# Substitutions in a minibinder against Cmr5

The binder covers a mostly helical surface of Cmr5, a bacterial CRISPR type III-B/RAMP module-associated protein. Small and hydrophobic residues share this surface with polar ones, including several lysines and arginines.

Target sequence: MAETTNDSAQTLDQRRANHAWNAVQRAKQKQDQHERQDPKKFGGQVKKLPTRILAAGLGQALAFLKAKDYAPGLLAELSDWIKTRIPPRKGEPDDLLERIIQGNSDFLRRATDEVLAYLVWLNRFAEAEGLTEGEES

Starting binder, 79 residues: SDDFDEEEKTKFVLLAAQQVELNGVEATYEKYMGAYKDLIKKKMAGEDTEDVRDMIAFTRVFIERLGIVIEQRKAEANQ

Predicted structure:
């Protein structure tokens, strides 16, 4: 399986874009492990998340997203991307919110910067694929 | 108005404590009160959606949990 064919030759920002593209395609096809995700709910939450992070912090924004269960696939994609960028240490959980709760302020700052950079691409692709139009309540 | 279980509430307290460690009490409080006020303004201007209402409720609960952290620090400082 050629899962990393182009990633080793890419810049960090190109790798963000590649992951985000695939995340949007999974959301459209409902092929992620959260089979009940509505693609427009995914897109709507992606559109809103950067503002929530800047206003309330990454941990708080993710806790809200998780508690309301609006877009479980979005949480999964963020956790996977951050796991790739900042691998959990032995004994740490894979879930991003749990890592934030158990981690220190340095991890929180690094994860926040990286999530915001990743969301730039995720928003671009979600918008391009029509997932952010006609937001549902 | 309390839609969060005890495990979630505990996580909110821990997250509040982390924000205080990162930015200090005053900056953290001002940030969340500002966000709360902005959401109220959106709702009063006609943007009274489920998302806005949910964020208002979440932000209010988080501010309440921040109050717990503030009182704990005051108690520790008086020790």
């Amino acid at each position: 399986m050629a899962e990393t064919t182009n990633d080793s030759a890419q810049t960090l920002d190109q790798r963000r874009a590649n992951h985000a593209w695939n995340a949007v395609q999974r959301a459209k096809q409902k092929q992620d492990q959260h089979e009940r995700q509505d693609p427009k709910k995914f897109g709507g939450q992606v559109k809103k998340l950067p503002t929530r992070i800047l206003a309330a912090g990454l941990g708080q924004a993710l806790a809200f997203l998780k508690a309301k269960d609006y877009a479980p696939g979005l949480l999964a994609e963020l956790s996977d991307w951050i796991k790739t960028r900042i691998p959990p240490r032995k004994g740490e959980p894979d879930d991003l919110l749990e890592r934030i709760i158990q981690g220190n302020s340095d991890f929180l700052r690094r994860a926040t910067d990286e999530v915001l950079a990743y969301l730039v691409w995720l928003n671009r692709f979600a918008e391009a694929e029509g997932l952010t139009e006609g937001e549902e309540s | 108005s309390d839609d969060f279980d005890e495990e979630e509430k505990t996580k909110f307290v821990l997250l509040a404590a982390q924000q205080v460690e990162l930015n200090g009490v005053e900056a953290t409080y001002e940030k969340y009160m500002g966000a709360y006020k902005d959401l109220i303004k959106k709702k009063m201007a006609g943007e009274d959606t489920e998302d806005v209402r949910d964020m208002i409720a979440f932000t209010r609960v988080f501010i309440e949990r921040l109050g717990i952290v503030i009182e704990q620090r005051k108690a520790e400082a008086n020790q």

All structures and binding outcomes here come from computation, not measurement. Each mutant is built on and compared with the working design, the best so far. Residues belong to the binder unless assigned to the target.

## p.Leu22Gly

What happens when this helix 1 leucine loses its side chain?

Result: Predicted binding is weaker. Leu22 rests against target Arg109, whereas the mutant has no reliable placement. Glycine removes that packing and may also loosen the helix.

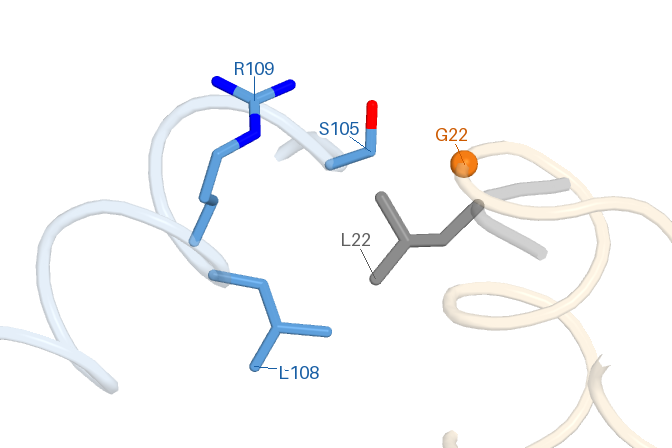
Close-up of p.Leu22Gly (old side chain gray, new orange) with target Ser105, Leu108 and Arg109 (blue). Dashes in these pictures mark polar contacts in a single prediction; the text follows the consensus of the predictions, so the two can differ.

## p.Glu50Leu

Does trading a helix 3 charge for leucine matter?

Result: The modelled interaction is essentially unchanged, so Glu50 stays. It only grazes target Tyr70 and Ser137, and leucine finds no lasting contact, suggesting a peripheral position.

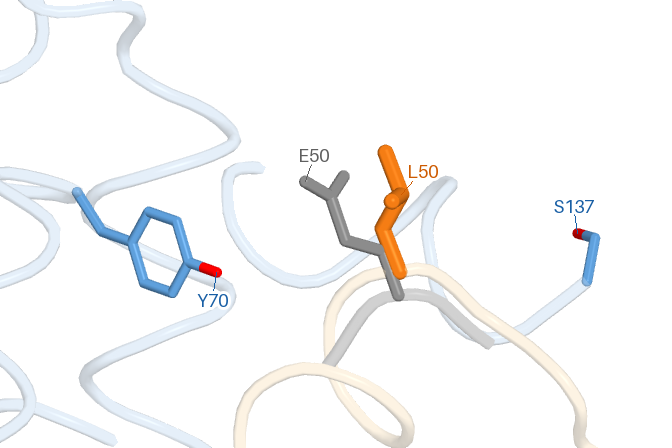
Substitution p.Glu50Leu beside target Tyr70 and Ser137.

## p.Gln19Tyr/p.Asp54Glu/p.Ile68Ala

How does a ring in helix 1 combine with two size changes in helix 3?

Result: The combination is predicted to impair binding. Asp54 forms a salt bridge with target Lys68 and a hydrogen bond with target Tyr70, which longer glutamate might disturb. Gln19 brushes the target, and Ile68 has no steady contact with it. The mutant's position is uncertain, and no substitution can be singled out.

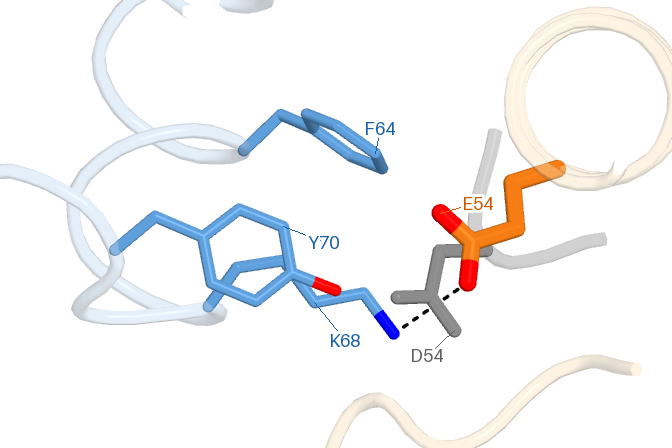
Substitution p.Asp54Glu with target Phe64, Lys68 and Tyr70.

## p.Leu14Lys

What does a positive charge do at this helix 1 position?

Result: Predicted binding is stronger, and Lys14 enters the working design. Lysine lies against target Ile101 as leucine did, presumably through its hydrocarbon stem. The contacts do not explain the gain.

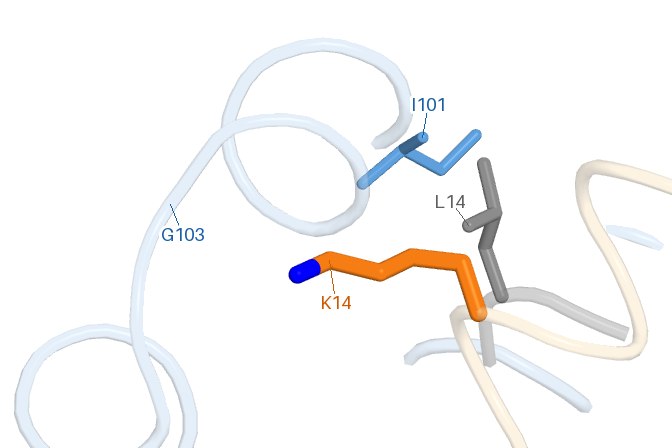
Substitution p.Leu14Lys near target Ile101 and Gly103.

## p.Lys31Arg/p.Phe58Leu/p.Phe62Ser

What if helix 2 takes an arginine while helix 3 trades two rings for smaller groups?

Result: The modelled interaction gets much stronger, and all three substitutions carry forward. Arg31 keeps lysine's contact with target Ala55. Leu58 retains target Gln60 and Phe64 and exchanges target Ala63 for Arg52 and Ala56. Ser62 only skims target Gln60, where Phe62 packed.

Elsewhere, Leu15 gains target Ile100 and Tyr32 hydrogen-bonds to the backbone of target Ala56, although Asp54 loses its bridge to target Lys68. Less bulk may let the helices settle better, but individual contributions are unresolved.

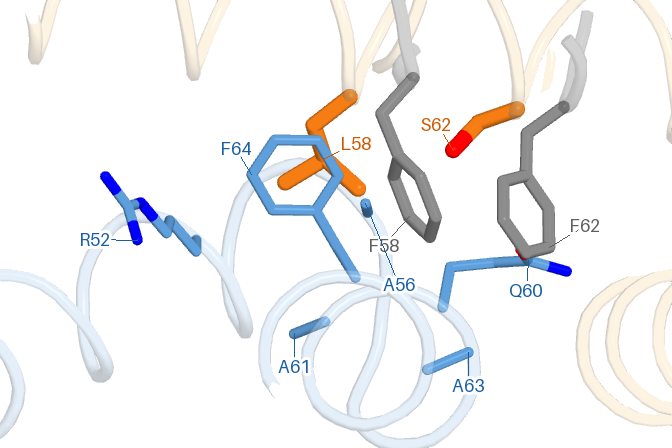
Substitutions p.Phe58Leu/p.Phe62Ser with target Arg52, Ala56, Gln60 and Phe64.

## p.Phe4Gln

How does a polar amide fare in the N-terminal loop?

Result: This is expected to reduce affinity sharply. Phe4 covers target Ala67, and with glutamine no dependable complex emerges. The ring may be a hydrophobic anchor for the loop.

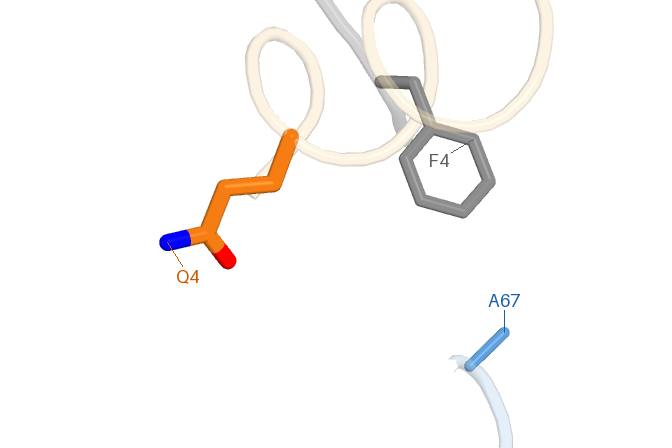
Substitution p.Phe4Gln beside target Ala67.

## p.Leu15Gly

What follows from placing glycine midway along helix 1?

Result: Predicted binding is far weaker. Leu15 nestles among target Gly59, Leu97, Ile100 and Ile101. The mutant cannot be placed reliably, probably because glycine leaves this hydrophobic patch unfilled and makes the helix more flexible.

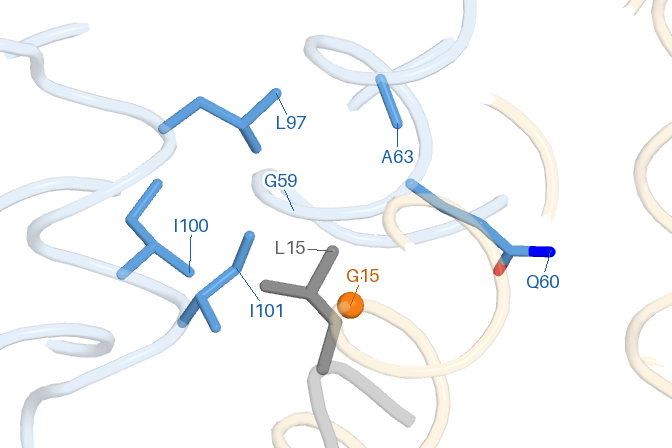
Substitution p.Leu15Gly among target Gly59, Leu97, Ile100 and Ile101.

## p.Phe4Tyr/p.Gln19Asn/p.Asp51Lys

What do a loop hydroxyl, a shorter helix 1 amide and a helix 3 charge reversal do together?

Result: They are predicted to impair binding severely. Phe4 meets target Ala67, Gln19 makes glancing contacts, and Asp51 lies against target Lys48 while pairing with target Arg52. The mutant has no trustworthy bound arrangement. Repulsion of Lys51 is plausible, though the other substitutions may contribute.

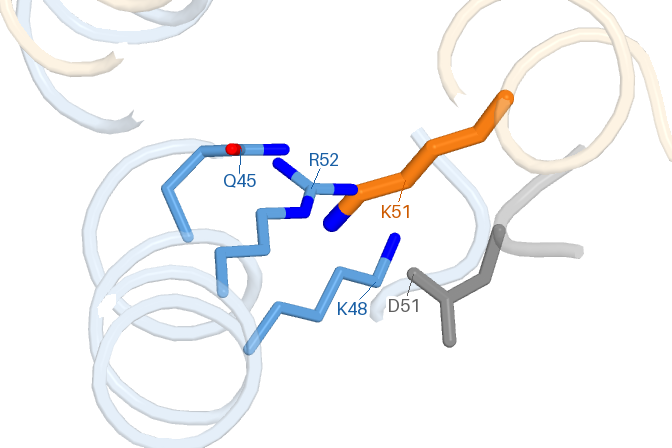
Substitution p.Asp51Lys, overlaid on the working design's pose, with target Gln45, Lys48 and Arg52.

## p.Tyr32Ile

How does isoleucine compare with tyrosine in helix 2?

Result: Predicted binding holds about level, and Tyr32 stays. Tyrosine packs against target Ala56 and hydrogen-bonds to its backbone, while isoleucine hardly reaches it. Those contacts appear dispensable here.

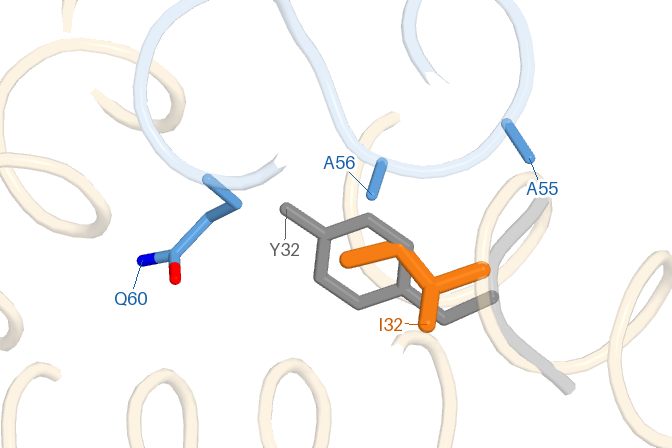
Substitution p.Tyr32Ile near target Ala55, Ala56 and Gln60.

## p.Gln18Glu/p.Gln19Tyr/p.Asp54Glu

What if helix 1 takes an acid and a ring while a helix 3 acid lengthens?

Result: The modelled interaction gets much weaker. Gln18 hydrogen-bonds to the target backbone at Ile100 and Gly103, and Asp54 now engages target Arg52, Phe64 and Tyr70. No convincing placement remains. Glu18 lacks the amide's donor group, but the other two substitutions also appeared in an earlier setback, so the cause stays open.

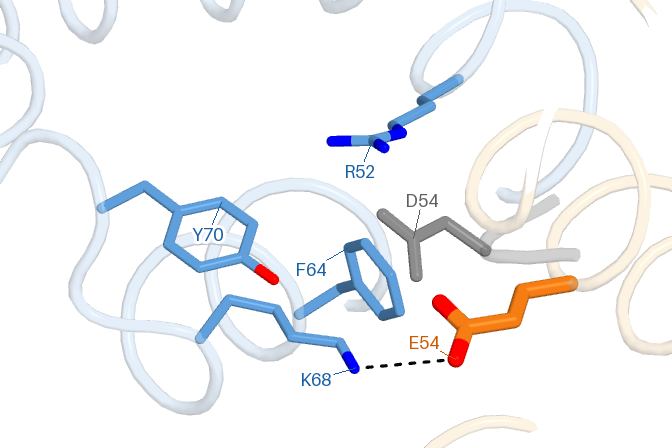
Substitution p.Asp54Glu with target Arg52, Phe64, Lys68 and Tyr70.

## p.Asp54Trp

What does a bulky aromatic do at this helix 3 position?

Result: Tryptophan is expected to reduce affinity greatly. It removes the carboxylate that pairs with target Arg52 and hydrogen-bonds to target Tyr70, and the binder's position becomes uncertain. Crowding may compound the lost charge.

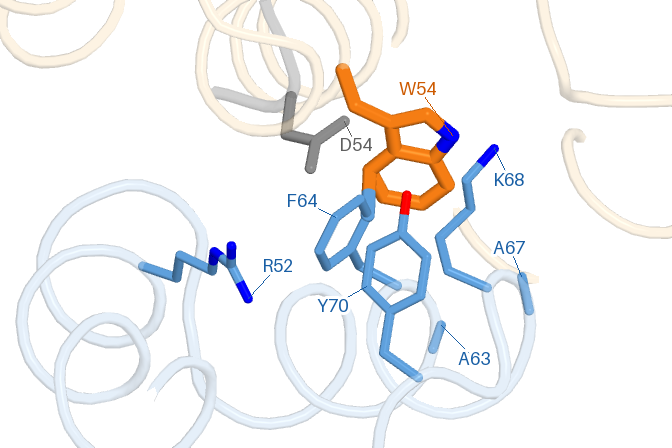
Substitution p.Asp54Trp among target Arg52, Phe64, Lys68 and Tyr70.

## p.Asp54Gln

And what about a neutral amide there?

Result: Predicted binding is weaker. Gln54 still leans on target Phe64, but the salt bridge to target Arg52 becomes a hydrogen bond, and contact with target Tyr70 disappears. Aspartate's charge, and perhaps its short reach, seems to suit this site.

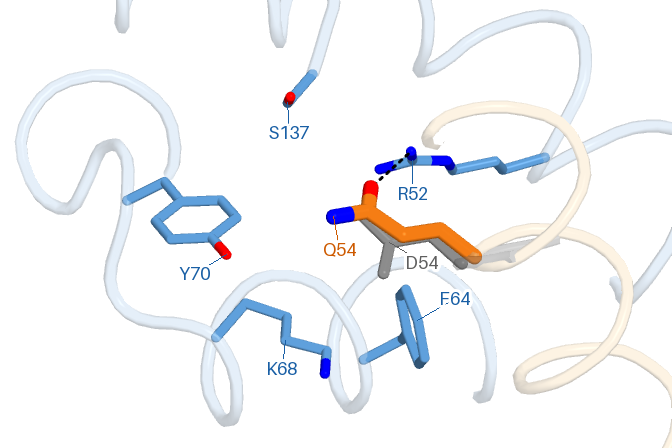
Substitution p.Asp54Gln near target Arg52, Phe64 and Tyr70.

## p.Lys14Leu

What happens when leucine returns to this helix 1 position?

Result: The reversal is predicted to improve binding and is kept. Leu14 still packs against target Ile101, without lysine's hydrogen bond to that backbone. Glu8 gains target Ala67, while Leu22 loses target Arg109. The opposite swap helped before positions 31, 58 and 62 changed, so context may matter, but the contacts offer no clear reason.

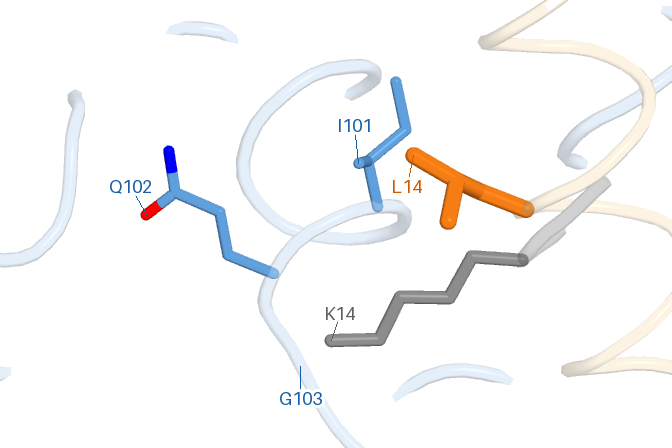
Substitution p.Lys14Leu beside target Ile101, Gln102 and Gly103.

## p.Asp5Thr

Does threonine in the N-terminal loop make a difference?

Result: Predicted binding is much weaker. Asp5 has no stable target contact, yet the mutant lacks a credible bound position. Contacts cannot explain this; aspartate might stabilize the start of helix 1.

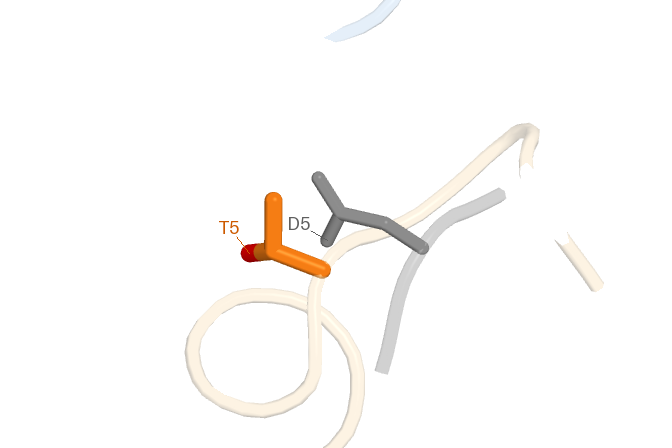
Substitution p.Asp5Thr, with no target residue near enough to draw.

## p.Arg65Ala

What comes of trimming a helix 3 arginine to alanine?

Result: This is expected to enhance affinity, and Ala65 joins the working design. Arginine had no steady target partner, and alanine merely grazes target Gln60. A backbone hydrogen bond to that glutamine shifts from Leu15 to Ala16, Leu22 regains target Arg109, and Gln18 loses its bond to target Ile100. The benefit seems indirect, perhaps from removing bulk and positive charge.

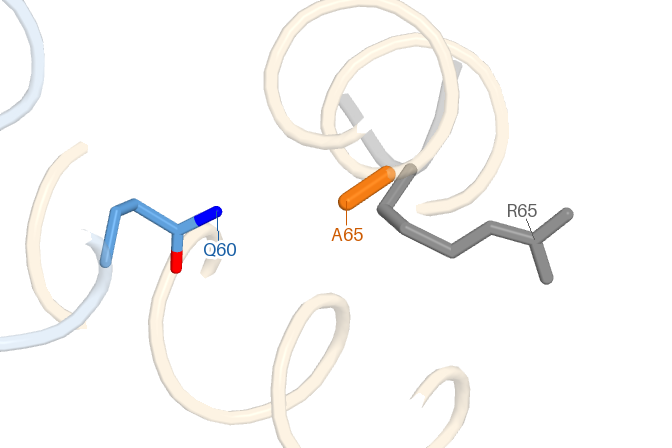
Substitution p.Arg65Ala near target Gln60.

## p.Phe12Asn/p.Leu15His/p.Ala57Tyr

How do two polar groups in helix 1 combine with a ring in helix 3?

Result: The modelled interaction gets far weaker. Asn12 meets target Gln60 instead of target Ala63 and Phe64, and His15 gives up target Leu97, Ile100 and Ile101. Tyr57 keeps alanine's contact with target Phe64, while Phe4 loses its packing. Reduced hydrophobic coverage is a likely cause, though no substitution is isolated.

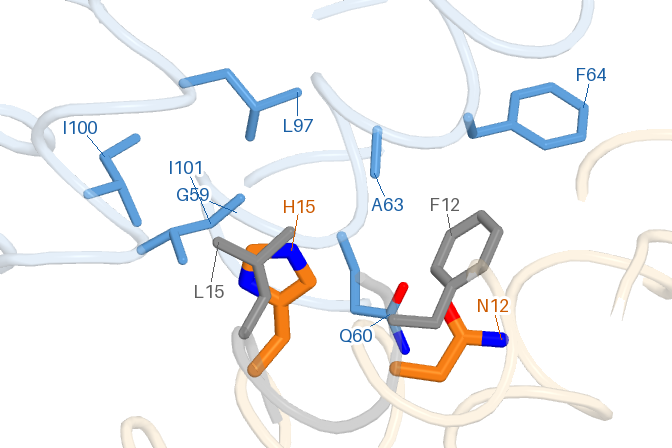
Substitutions p.Phe12Asn/p.Leu15His with target Gln60, Ala63, Phe64, Leu97, Ile100 and Ile101.

## p.Phe4Leu/p.Glu50Asn/p.Leu58Phe

What if the loop gives up a ring while helix 3 takes a ring and an amide?

Result: Together they are predicted to impair binding. Phe4 spans target Phe64, Ala67 and Lys68, whereas Leu4 only brushes that alanine. Position 50 remains peripheral. Phe58 adds target Ala61, but Leu14 and Leu15 lose hydrophobic contacts. Either the smaller loop residue or the bulkier Phe58 could be responsible.

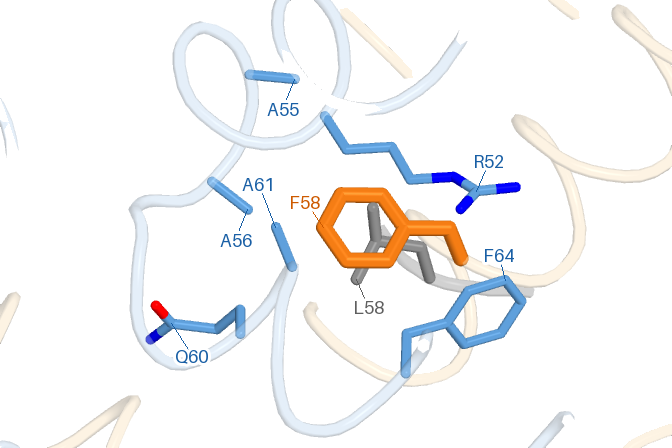
Substitution p.Leu58Phe among target Arg52, Ala56, Gln60, Ala61 and Phe64.

## p.Gln18Met

How does methionine compare with this helix 1 amide?

Result: Expected affinity is about the same, so Gln18 stays. Methionine trades a hydrogen bond to the backbone of target Gly103 for packing against target Asn104, Ser105 and Leu108, while Leu14 and Ala16 lose contacts. Gains and losses may cancel.

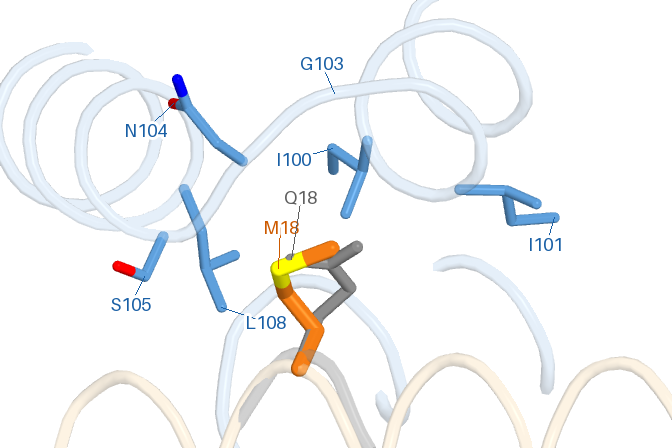
Substitution p.Gln18Met with target Gly103, Asn104, Ser105 and Leu108.

## The final design: p.Lys31Arg/p.Phe58Leu/p.Phe62Ser/p.Arg65Ala

The best design is the one reached with p.Arg65Ala. Its predicted binding is far stronger than the starting binder's, and its interface is modelled with confidence.

Final sequence: SDDFDEEEKTKFVLLAAQQVELNGVEATYERYMGAYKDLIKKKMAGEDTEDVRDMIALTRVSIEALGIVIEQRKAEANQ

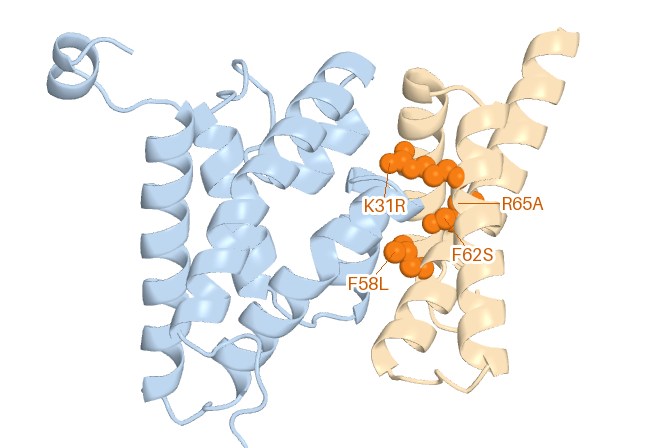
The final complex, with the target pale blue, the binder pale orange and side chains that differ from the start as orange spheres.

## What Cmr5 wants from a binder

The predictions favor hydrophobic coverage: Phe4 over target Ala67, Leu15 against target Leu97, Ile100 and Ile101, and Leu22 beside target Arg109. They also favor a short acid at position 54, facing target Arg52 and Tyr70. Phe12, Asp51 and the set of Arg31, Leu58 and Ser62 are supported only by combined substitutions. Alanine is preferred to arginine at 65, and Asp5 is worth keeping despite lacking steady contact.

Positions 18, 32 and 50 tolerate the single substitutions tried, while the preference at 14 appears to depend on context. The predictions argue against glycine at 15 or 22, glutamine at 4, neutral replacements at 54 and, more tentatively, positive charge at 51 or aromatic bulk at 58 and 62.